Substitutions in a minibinder designed against a VanZ-like domain-containing protein

The target was a VanZ-like domain-containing protein from Streptomycetaceae. Its binding site was a largely helical surface of aromatic and aliphatic side chains, together with some polar and charged residues. The binder was a 90-residue minibinder that met this surface with two helices.

Target sequence: MTTHPTPPRPTTRPGLPRWVGPLYLTLSAILLPWIVHLSLSLPGRQLSEHYRMAWVGFDVFLLGQLARTGAYALRPRRRDRVPPHAAASAAMLCVDAWFDITTSTPHDLPLSLLLAATVELPLAGLCWWLATRPRT

Starting binder sequence: SKEVEKLQAQMFANAATFFAKMSEQFKKYLKKLKELEEEAKKNGGSEEAKEKIEKNKLENQDIMADYMSEFMFNQFKISLEVDEVLDAEQ

The predicted pose of the binder on its target:
Amino acid sequence: MTTHPTPPRPTTRPGLPRWVGPLYLTLSAILLPWIVHLSLSLPGRQLSEHYRMAWVGFDVFLLGQLARTGAYALRPRRRDRVPPHAAASAAMLCVDAWFDITTSTPHDLPLSLLLAATVELPLAGLCWWLATRPRT
Amino acid sequence: SKEVEKLQAQMFANAATFFAKMSEQFKKYLKKLKELEEEAKKNGGSEEAKEKIEKNKLENQDIMADYMSEFMFNQFKISLEVDEVLDAEQ
Repeated sequence: MTTHPTPPRPTTRPGLPRWVGPLYLTLSAILLPWIVHLSLSLPGRQLSEHYRMAWVGFDVFLLGQLARTGAYALRPRRRDRVPPHAAASAAMLCVDAWFDITTSTPHDLPLSLLLAATVELPLAGLCWWLATRPRT
Repeated sequence: SKEVEKLQAQMFANAATFFAKMSEQFKKYLKKLKELEEEAKKNGGSEEAKEKIEKNKLENQDIMADYMSEFMFNQFKISLEVDEVLDAEQ
């Protein structure tokens, strides 16, 4: 007996997984304590004040961009905005990874490479994938 | 839209410009650092040599911070243009 109705049309627009919004918001929430920790630890080194402020500002902007991308992903009418903001996030994450690696001391370089390989670059790849997905 | 796709390309071009400027600046920094280290060997003046090397480091950090800020402002500007275009398209 085949009493199923006509196959339902998709209830959401194609092209955006449902886990994207929660993932980005979760990562944003984790990133916030990391930014606080970083801003407290950076001033203890012999760094120029201008350099320190640029670092903290960059991470705050990155947090905002990731949170904005996630918020748009959660709103069905705003999902068209995810690809360009994901593109911005991807660019920022690549910059962050490059900067972490090139400014590391030889002692810290393995940790910076590990962070880039396991967190920053995979997330940048996800952002790039979201930015370049086919749309109809 | 085509307009949004162009703005997305500008975001990646902004990053490419940043990487080009930073790579060039880092190369200049290392060249000057090598020169200062050679000078330090010749003079044997450890305190003066250390001060020059530290000054070079801090100057490089200031220039890199300027490039970072330029990247951030351009990325922010492009993001606003994206939202403006999408608002106009409704």

All structures and binding outcomes described here were computed, not measured. Each candidate was made from, and compared with, the best design up to that point, called the baseline.

The first candidate carried D87E in helix 2, where binder Asp87 formed a salt bridge with target Arg81. Given this substitution, the binder was predicted to bind about as well as before. Glu87 kept the salt bridge, suggesting that either length of acidic side chain could reach the arginine. The starting design remained the baseline.

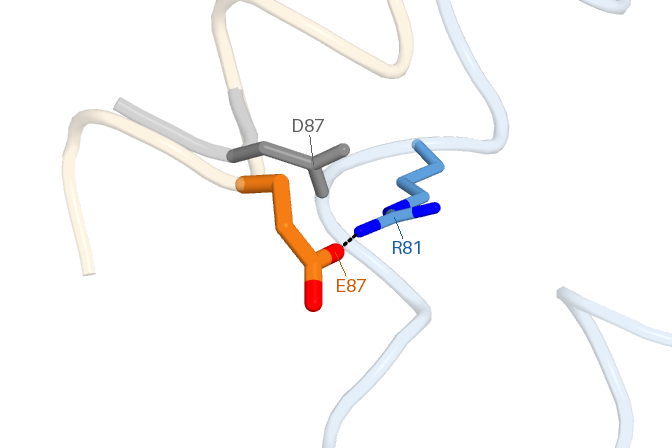
D87E beside target Arg81, with the old side chain in gray, the new one in orange and the target in blue. Dashes in these pictures mark polar contacts in a single prediction; the text follows the consensus of the predictions, so the two can differ.

The next candidate combined M68L and M72L in helix 2. Binder Met68 lay against target Ala54, Phe58 and Phe99, and Met72 against target Gly57 and Phe58. This form was modelled to grip the target more tightly. Leu68 contacted target Ala54, Trp55 and Phe58, while Leu72 met target Phe58 and Phe61. Leucine is less flexible than methionine and may have settled more readily on this aromatic patch, although the benefit could have come from just one position. Both substitutions entered the baseline.

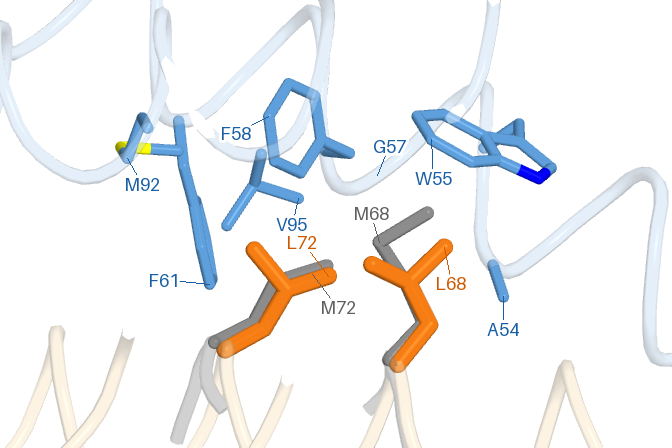
M68L and M72L with target residues including Ala54, Trp55, Gly57, Phe58 and Phe61.

F26R replaced a helix 1 phenylalanine that rested on target Thr102 and Thr103. The computed binding outlook was positive. Arg26 formed a hydrogen bond to the backbone of target Thr102. Backbone carbonyls are often exposed where a helix ends, as this target helix did, so a long hydrogen-bond donor plausibly suited the spot better than an aromatic ring. F26R was carried forward.

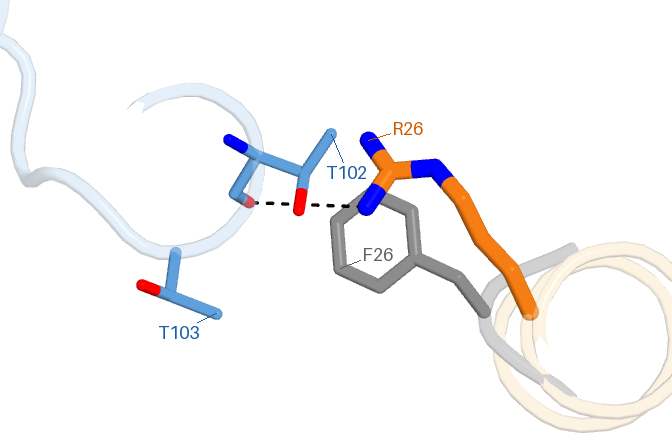
F26R with target Thr102 and Thr103.

D62Q and V82N were made together in helix 2, where Asp62 hydrogen-bonded to target Ser48 and Val82 touched target Pro84. The prediction marked the pair as a loss for binding. Gln62 only grazed target Ser48 and His50, and although Asn82 stayed against Pro84, binder Val4 lost its contact with that proline. The missing hydrogen bond or the placement of a polar amide on a nonpolar ring could have been responsible. Neither substitution was kept.

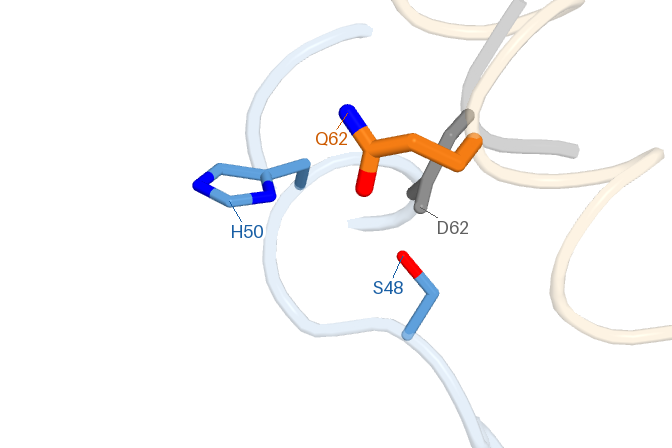
D62Q with target Ser48 and His50.

M11K and F18L altered helix 1, where Met11 contacted target Pro84, Ala87 and Ala88, and Phe18 contacted target Val95 and Trp98. With both introduced, the computed verdict was essentially no change. Lys11 merely brushed target Ala88 and Leu18 retained only target Val95, but binder Phe19 and Arg26 gained hydrogen bonds to target Trp98 and the Ile101 backbone, respectively. These gains may have offset the lost packing. The baseline was unchanged.

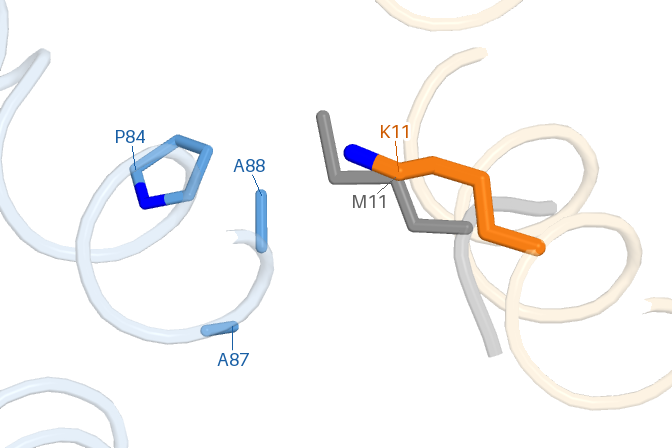
M11K with target Pro84, Ala87 and Ala88.

Another candidate paired Q61L with L72E in helix 2. Gln61 lay against target Leu47 and Tyr51 and hydrogen-bonded to the Ser48 backbone, while Leu72 sat on target Phe58 and Phe61. With these substitutions, the binder was expected to bind less well. Leu61 preserved the packing but not the hydrogen bond, and Glu72 remained against both rings, with a modelled hydrogen bond to the target Phe58 backbone. Placing a carboxylate among aromatic rings was probably costly, though the change at position 61 may also have contributed. The pair was dropped.

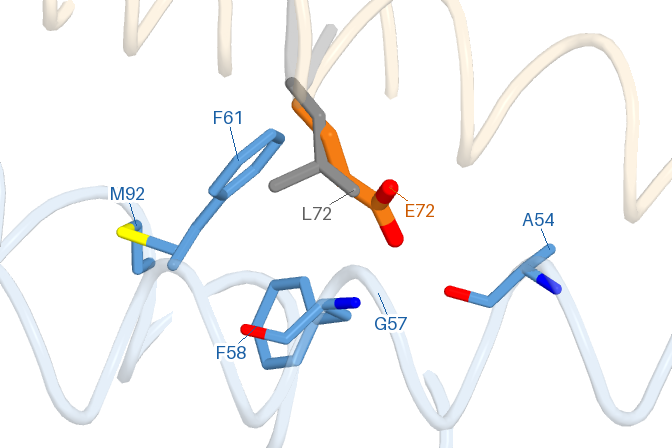
L72E with target residues including Gly57, Phe58 and Phe61.

L68K changed the helix 2 leucine that contacted target Ala54, Phe58 and Phe99. The lysine form was predicted to hold the target less tightly. Lys68 reached the same residues, while binder Leu58 and Gln61 lost contact with target Leu47. The hydrocarbon stem of lysine can pack much as leucine does, but drawing its charged tip out of water likely carried a penalty in this nonpolar patch. Leu68 was retained.

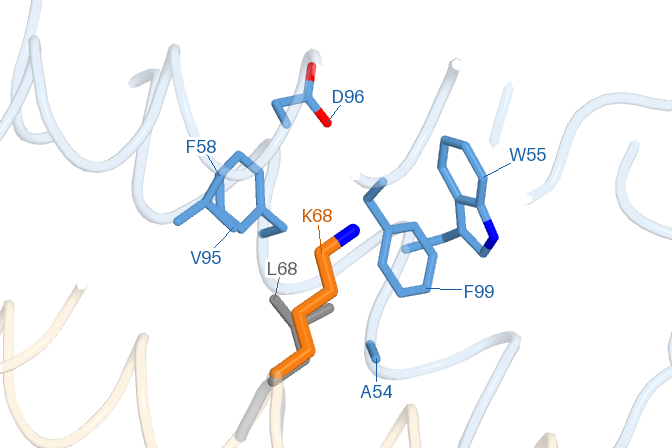
L68K with target residues including Ala54, Phe58 and Phe99.

L58E and V82I lay far apart on helix 2, with Leu58 against target Leu47 and Ser48, and Val82 against target Pro84. The calculation counted this candidate as a setback for binding. Glu58 made no lasting contact with the target, whereas Ile82 still touched Pro84. Loss of the leucine's packing was the simplest explanation, but an effect of the bulkier isoleucine could not be excluded. The baseline stood.

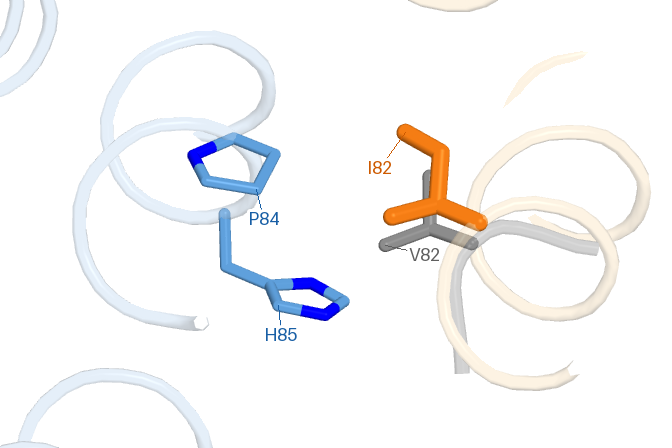
V82I with target Pro84 and His85.

Q8E in helix 1 was combined with D66K in helix 2. Gln8 touched target Pro84 and Ala87 and hydrogen-bonded to the Ala131 backbone, and Asp66 hydrogen-bonded to target His50. Once both were introduced, predicted binding was about the same. Glu8 kept the packing without the hydrogen bond, and Lys66 had no stable partner, but binder Asp62 now bonded to target His50. That neighbouring aspartate may have stood in for the one removed. Neither substitution was adopted.

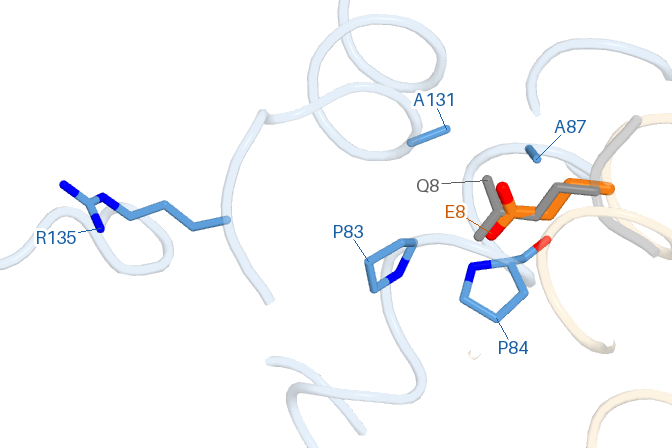
Q8E with target residues including Pro84, Ala87 and Ala131.

K57L and F71M followed, both in helix 2. Lys57 hydrogen-bonded to the backbone of target Gln46, and Phe71 nestled among target Phe58, Ala91, Met92 and Val95. Given this pair, the binder was predicted to bind worse. Leu57 had no persistent target contact, and Met71 reached only Phe58 and Val95 of that group. A slender methionine probably filled the space less completely than the ring had, although the lost hydrogen bond offered another explanation. The candidate was set aside.

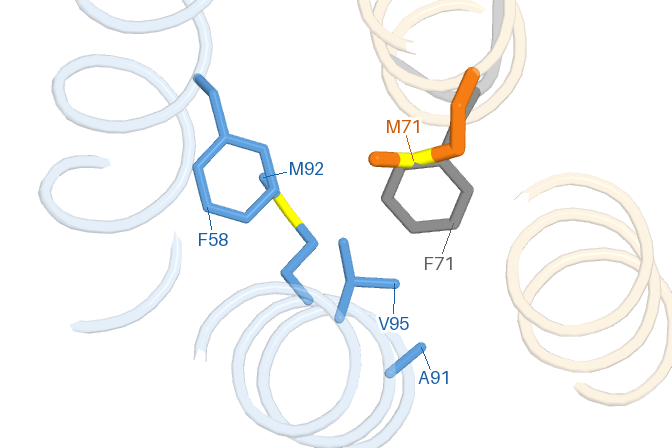
F71M with target Phe58, Ala91, Met92 and Val95.

Q8F replaced the helix 1 glutamine that contacted target Pro84, Ala87 and the Ala131 backbone. This form was modelled to grip about as tightly as the baseline. Phe8 still lay against target Pro84 and Ala87 but made no hydrogen bond. Together with the Q8E candidate, this suggested a tolerant position whose bond to Ala131 mattered little. Gln8 stayed in the baseline.

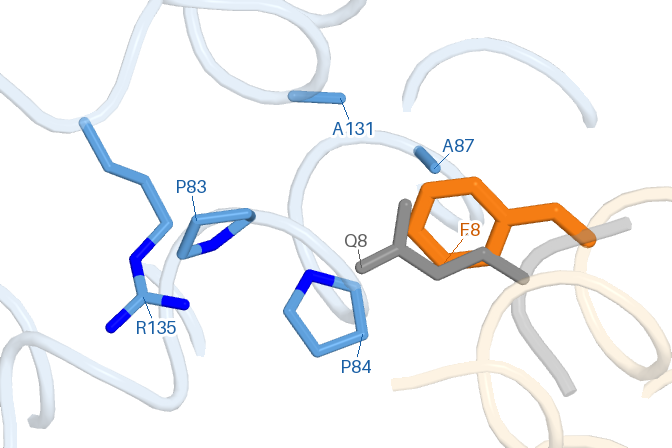
Q8F with target residues including Pro84, Ala87 and Ala131.

E5R was paired with F71L. Glu5, in helix 1, had no regular contact with the target, while Phe71 occupied the site lined by target Phe58, Ala91, Met92 and Val95. The predicted outlook for binding was negative. Arg5 likewise found no partner, and Leu71 touched only target Val95. A longer-range effect of the charge reversal remained possible, but both candidates lacking Phe71 had lost packing there and fared worse, pointing to a need for the large ring. Neither change was retained.

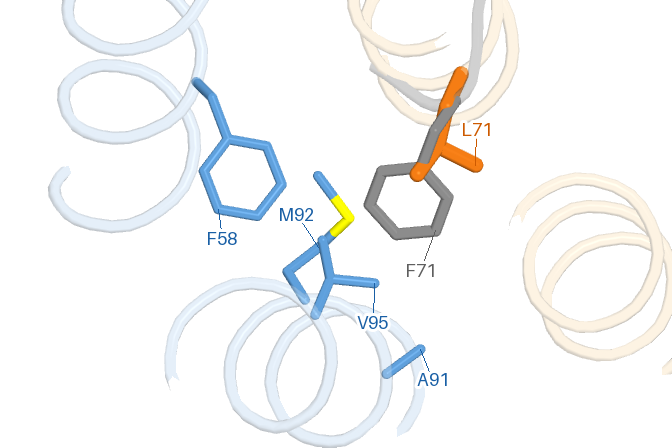
F71L with target Phe58, Ala91, Met92 and Val95.

R26F and L72M restored two starting residues. In the baseline, Arg26 bonded to the backbone of target Thr102, and Leu72 contacted target Phe58 and Phe61. The prediction rated the combination neutral for binding. Phe26 made no sustained target contact, while Met72 met the same rings as the leucine. Because arginine at position 26 had helped earlier, its removal may have been balanced by a benefit from methionine. The baseline was left as it was.

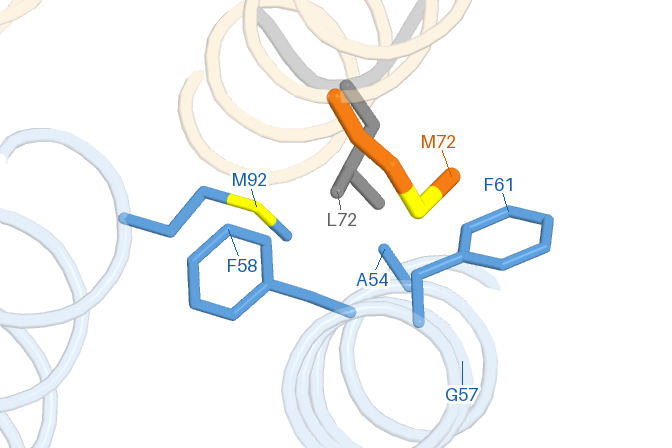
L72M with target residues including Gly57, Phe58 and Phe61.

F18V and L86H changed one residue in each helix. Phe18 rested on target Val95 and Trp98, and Leu86 on target Arg81. With both in place, the computed verdict was an improvement. Val18 only skimmed target Val95, and His86 stayed against Arg81. Elsewhere, binder Ser23 gained a hydrogen bond to target Trp98, and binder Arg26 added packing against target Thr102 and a bond to the Ser104 backbone. A smaller residue at position 18 may have let helix 1 settle differently, or histidine may have suited the polar surroundings of Arg81, but the effects were not separated. Both substitutions joined the baseline.

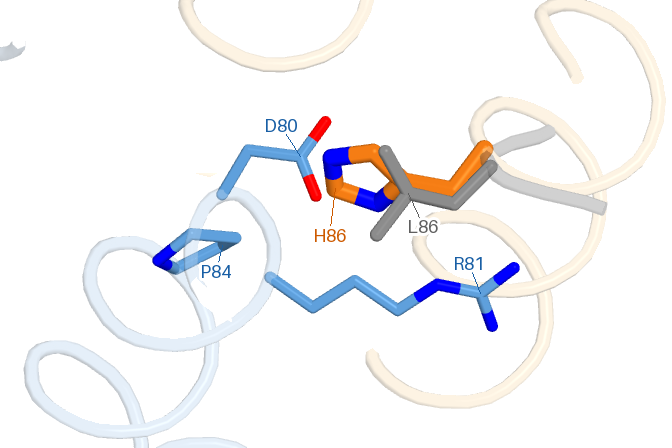
L86H with target Asp80, Arg81 and Pro84.

L72M was then made alone, at the leucine lying against target Phe58 and Phe61. With this substitution, the binder was predicted to bind better. Met72 touched the same rings, and binder Leu68 lost its contact with target Ala54, so the contacts did not explain the gain. A flexible, sulfur-containing side chain may simply have fitted the aromatic surfaces better. The result also hinted that M68L had supplied the benefit of the earlier leucine pair, albeit in a different background. Met72 was carried forward.

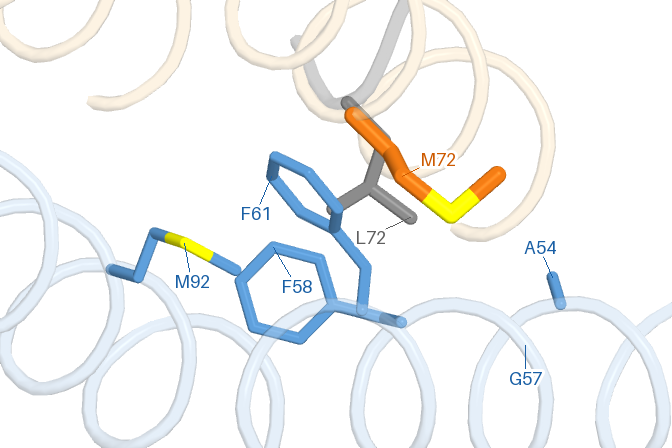
L72M with target Ala54, Gly57, Phe58, Phe61 and Met92.

H86E replaced the histidine near the end of helix 2 that leaned on target Arg81. The glutamate form was expected to hold the target about as tightly. Glu86 lay against Arg81 without forming a salt bridge, while binder Asp83 lost its salt bridge to that arginine and its hydrogen bonds to target Tyr72 and His85. The contacts did not show why these losses cost so little. His86 was kept.

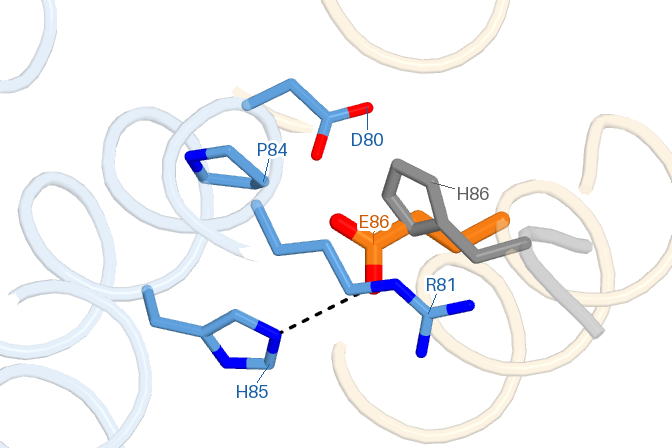
H86E with target Asp80, Arg81, Pro84 and His85.

M22Y in helix 1 was combined with D62N in helix 2. Met22 contacted target Trp98 and Phe99, and Asp62 in this baseline hydrogen-bonded to target His50. The modelled binding outlook was unfavorable. Tyr22 kept the methionine's partners, reached target Thr102 and Thr103, and hydrogen-bonded to Thr102, while Asn62 bonded to target Ser48 and touched His50. However, binder Phe19 and Ser23 lost their hydrogen bonds to target Trp98, and Arg26 lost its bond to the target Ser104 backbone. The bulky tyrosine may have displaced its neighbours, or the charge at position 62 may have mattered, as the D62Q candidate also allowed. Neither substitution was kept.

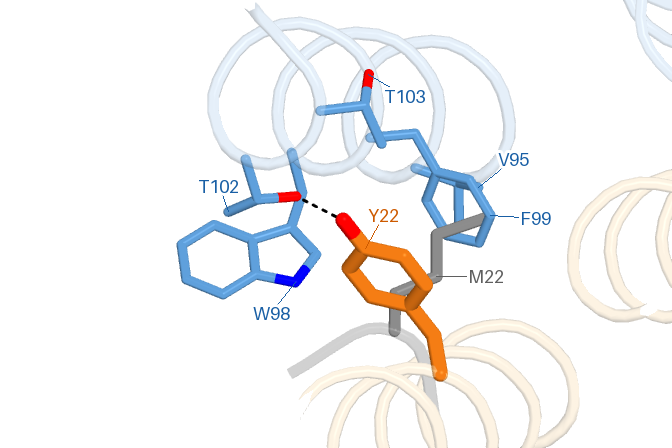
M22Y with target Val95, Trp98, Phe99, Thr102 and Thr103.

The best design overall was the baseline obtained after the single L72M substitution. It differed from the start by F18V, F26R, M68L and L86H, with position 72 back at its original methionine. It was predicted to bind far better than the starting design, and its interface was modelled with confidence.

Final binder sequence: SKEVEKLQAQMFANAATVFAKMSEQRKKYLKKLKELEEEAKKNGGSEEAKEKIEKNKLENQDIMADYLSEFMFNQFKISLEVDEVHDAEQ

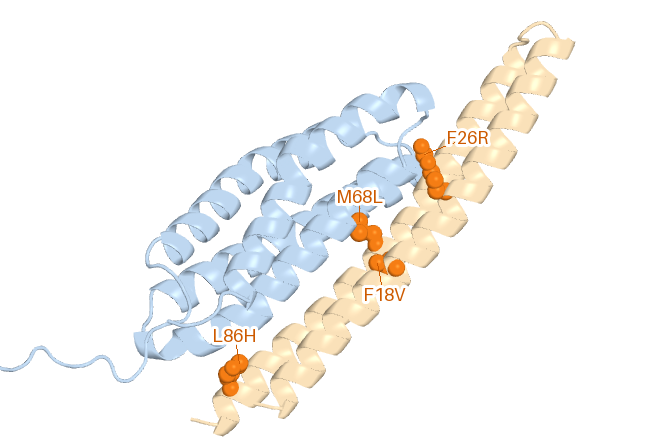
The whole final complex, with the target in pale blue, the binder in pale orange and the side chains that differ from the start as orange spheres.

Taken together, the predictions favored a nonpolar centre on binder helix 2, with leucine at position 68 against target Phe58 and Phe99, phenylalanine at 71 against target Phe58, Met92 and Val95, and methionine at 72 against target Phe58 and Phe61. On helix 1 they favored arginine at 26, donating hydrogen bonds to the target backbone around Thr102. The best design also kept binder Phe19, Met22 and Ser23 against target Trp98, and it benefited from valine at 18 and histidine at 86 as a pair. Toward the edges it retained nonpolar Leu58 and Val82 against target Leu47 and Pro84, and acidic side chains at 62, facing target His50, and at 83 and 87, facing target Arg81, although Asp83 itself was never varied.

Binder positions 8, 11 and 66 appeared more forgiving. The predictions argued most directly against lysine at position 68. On the evidence of paired substitutions, they also disfavored a carboxylate at 58 or 72, a smaller nonaromatic residue at 71, a neutral amide at 62, tyrosine at 22, and asparagine or isoleucine at 82.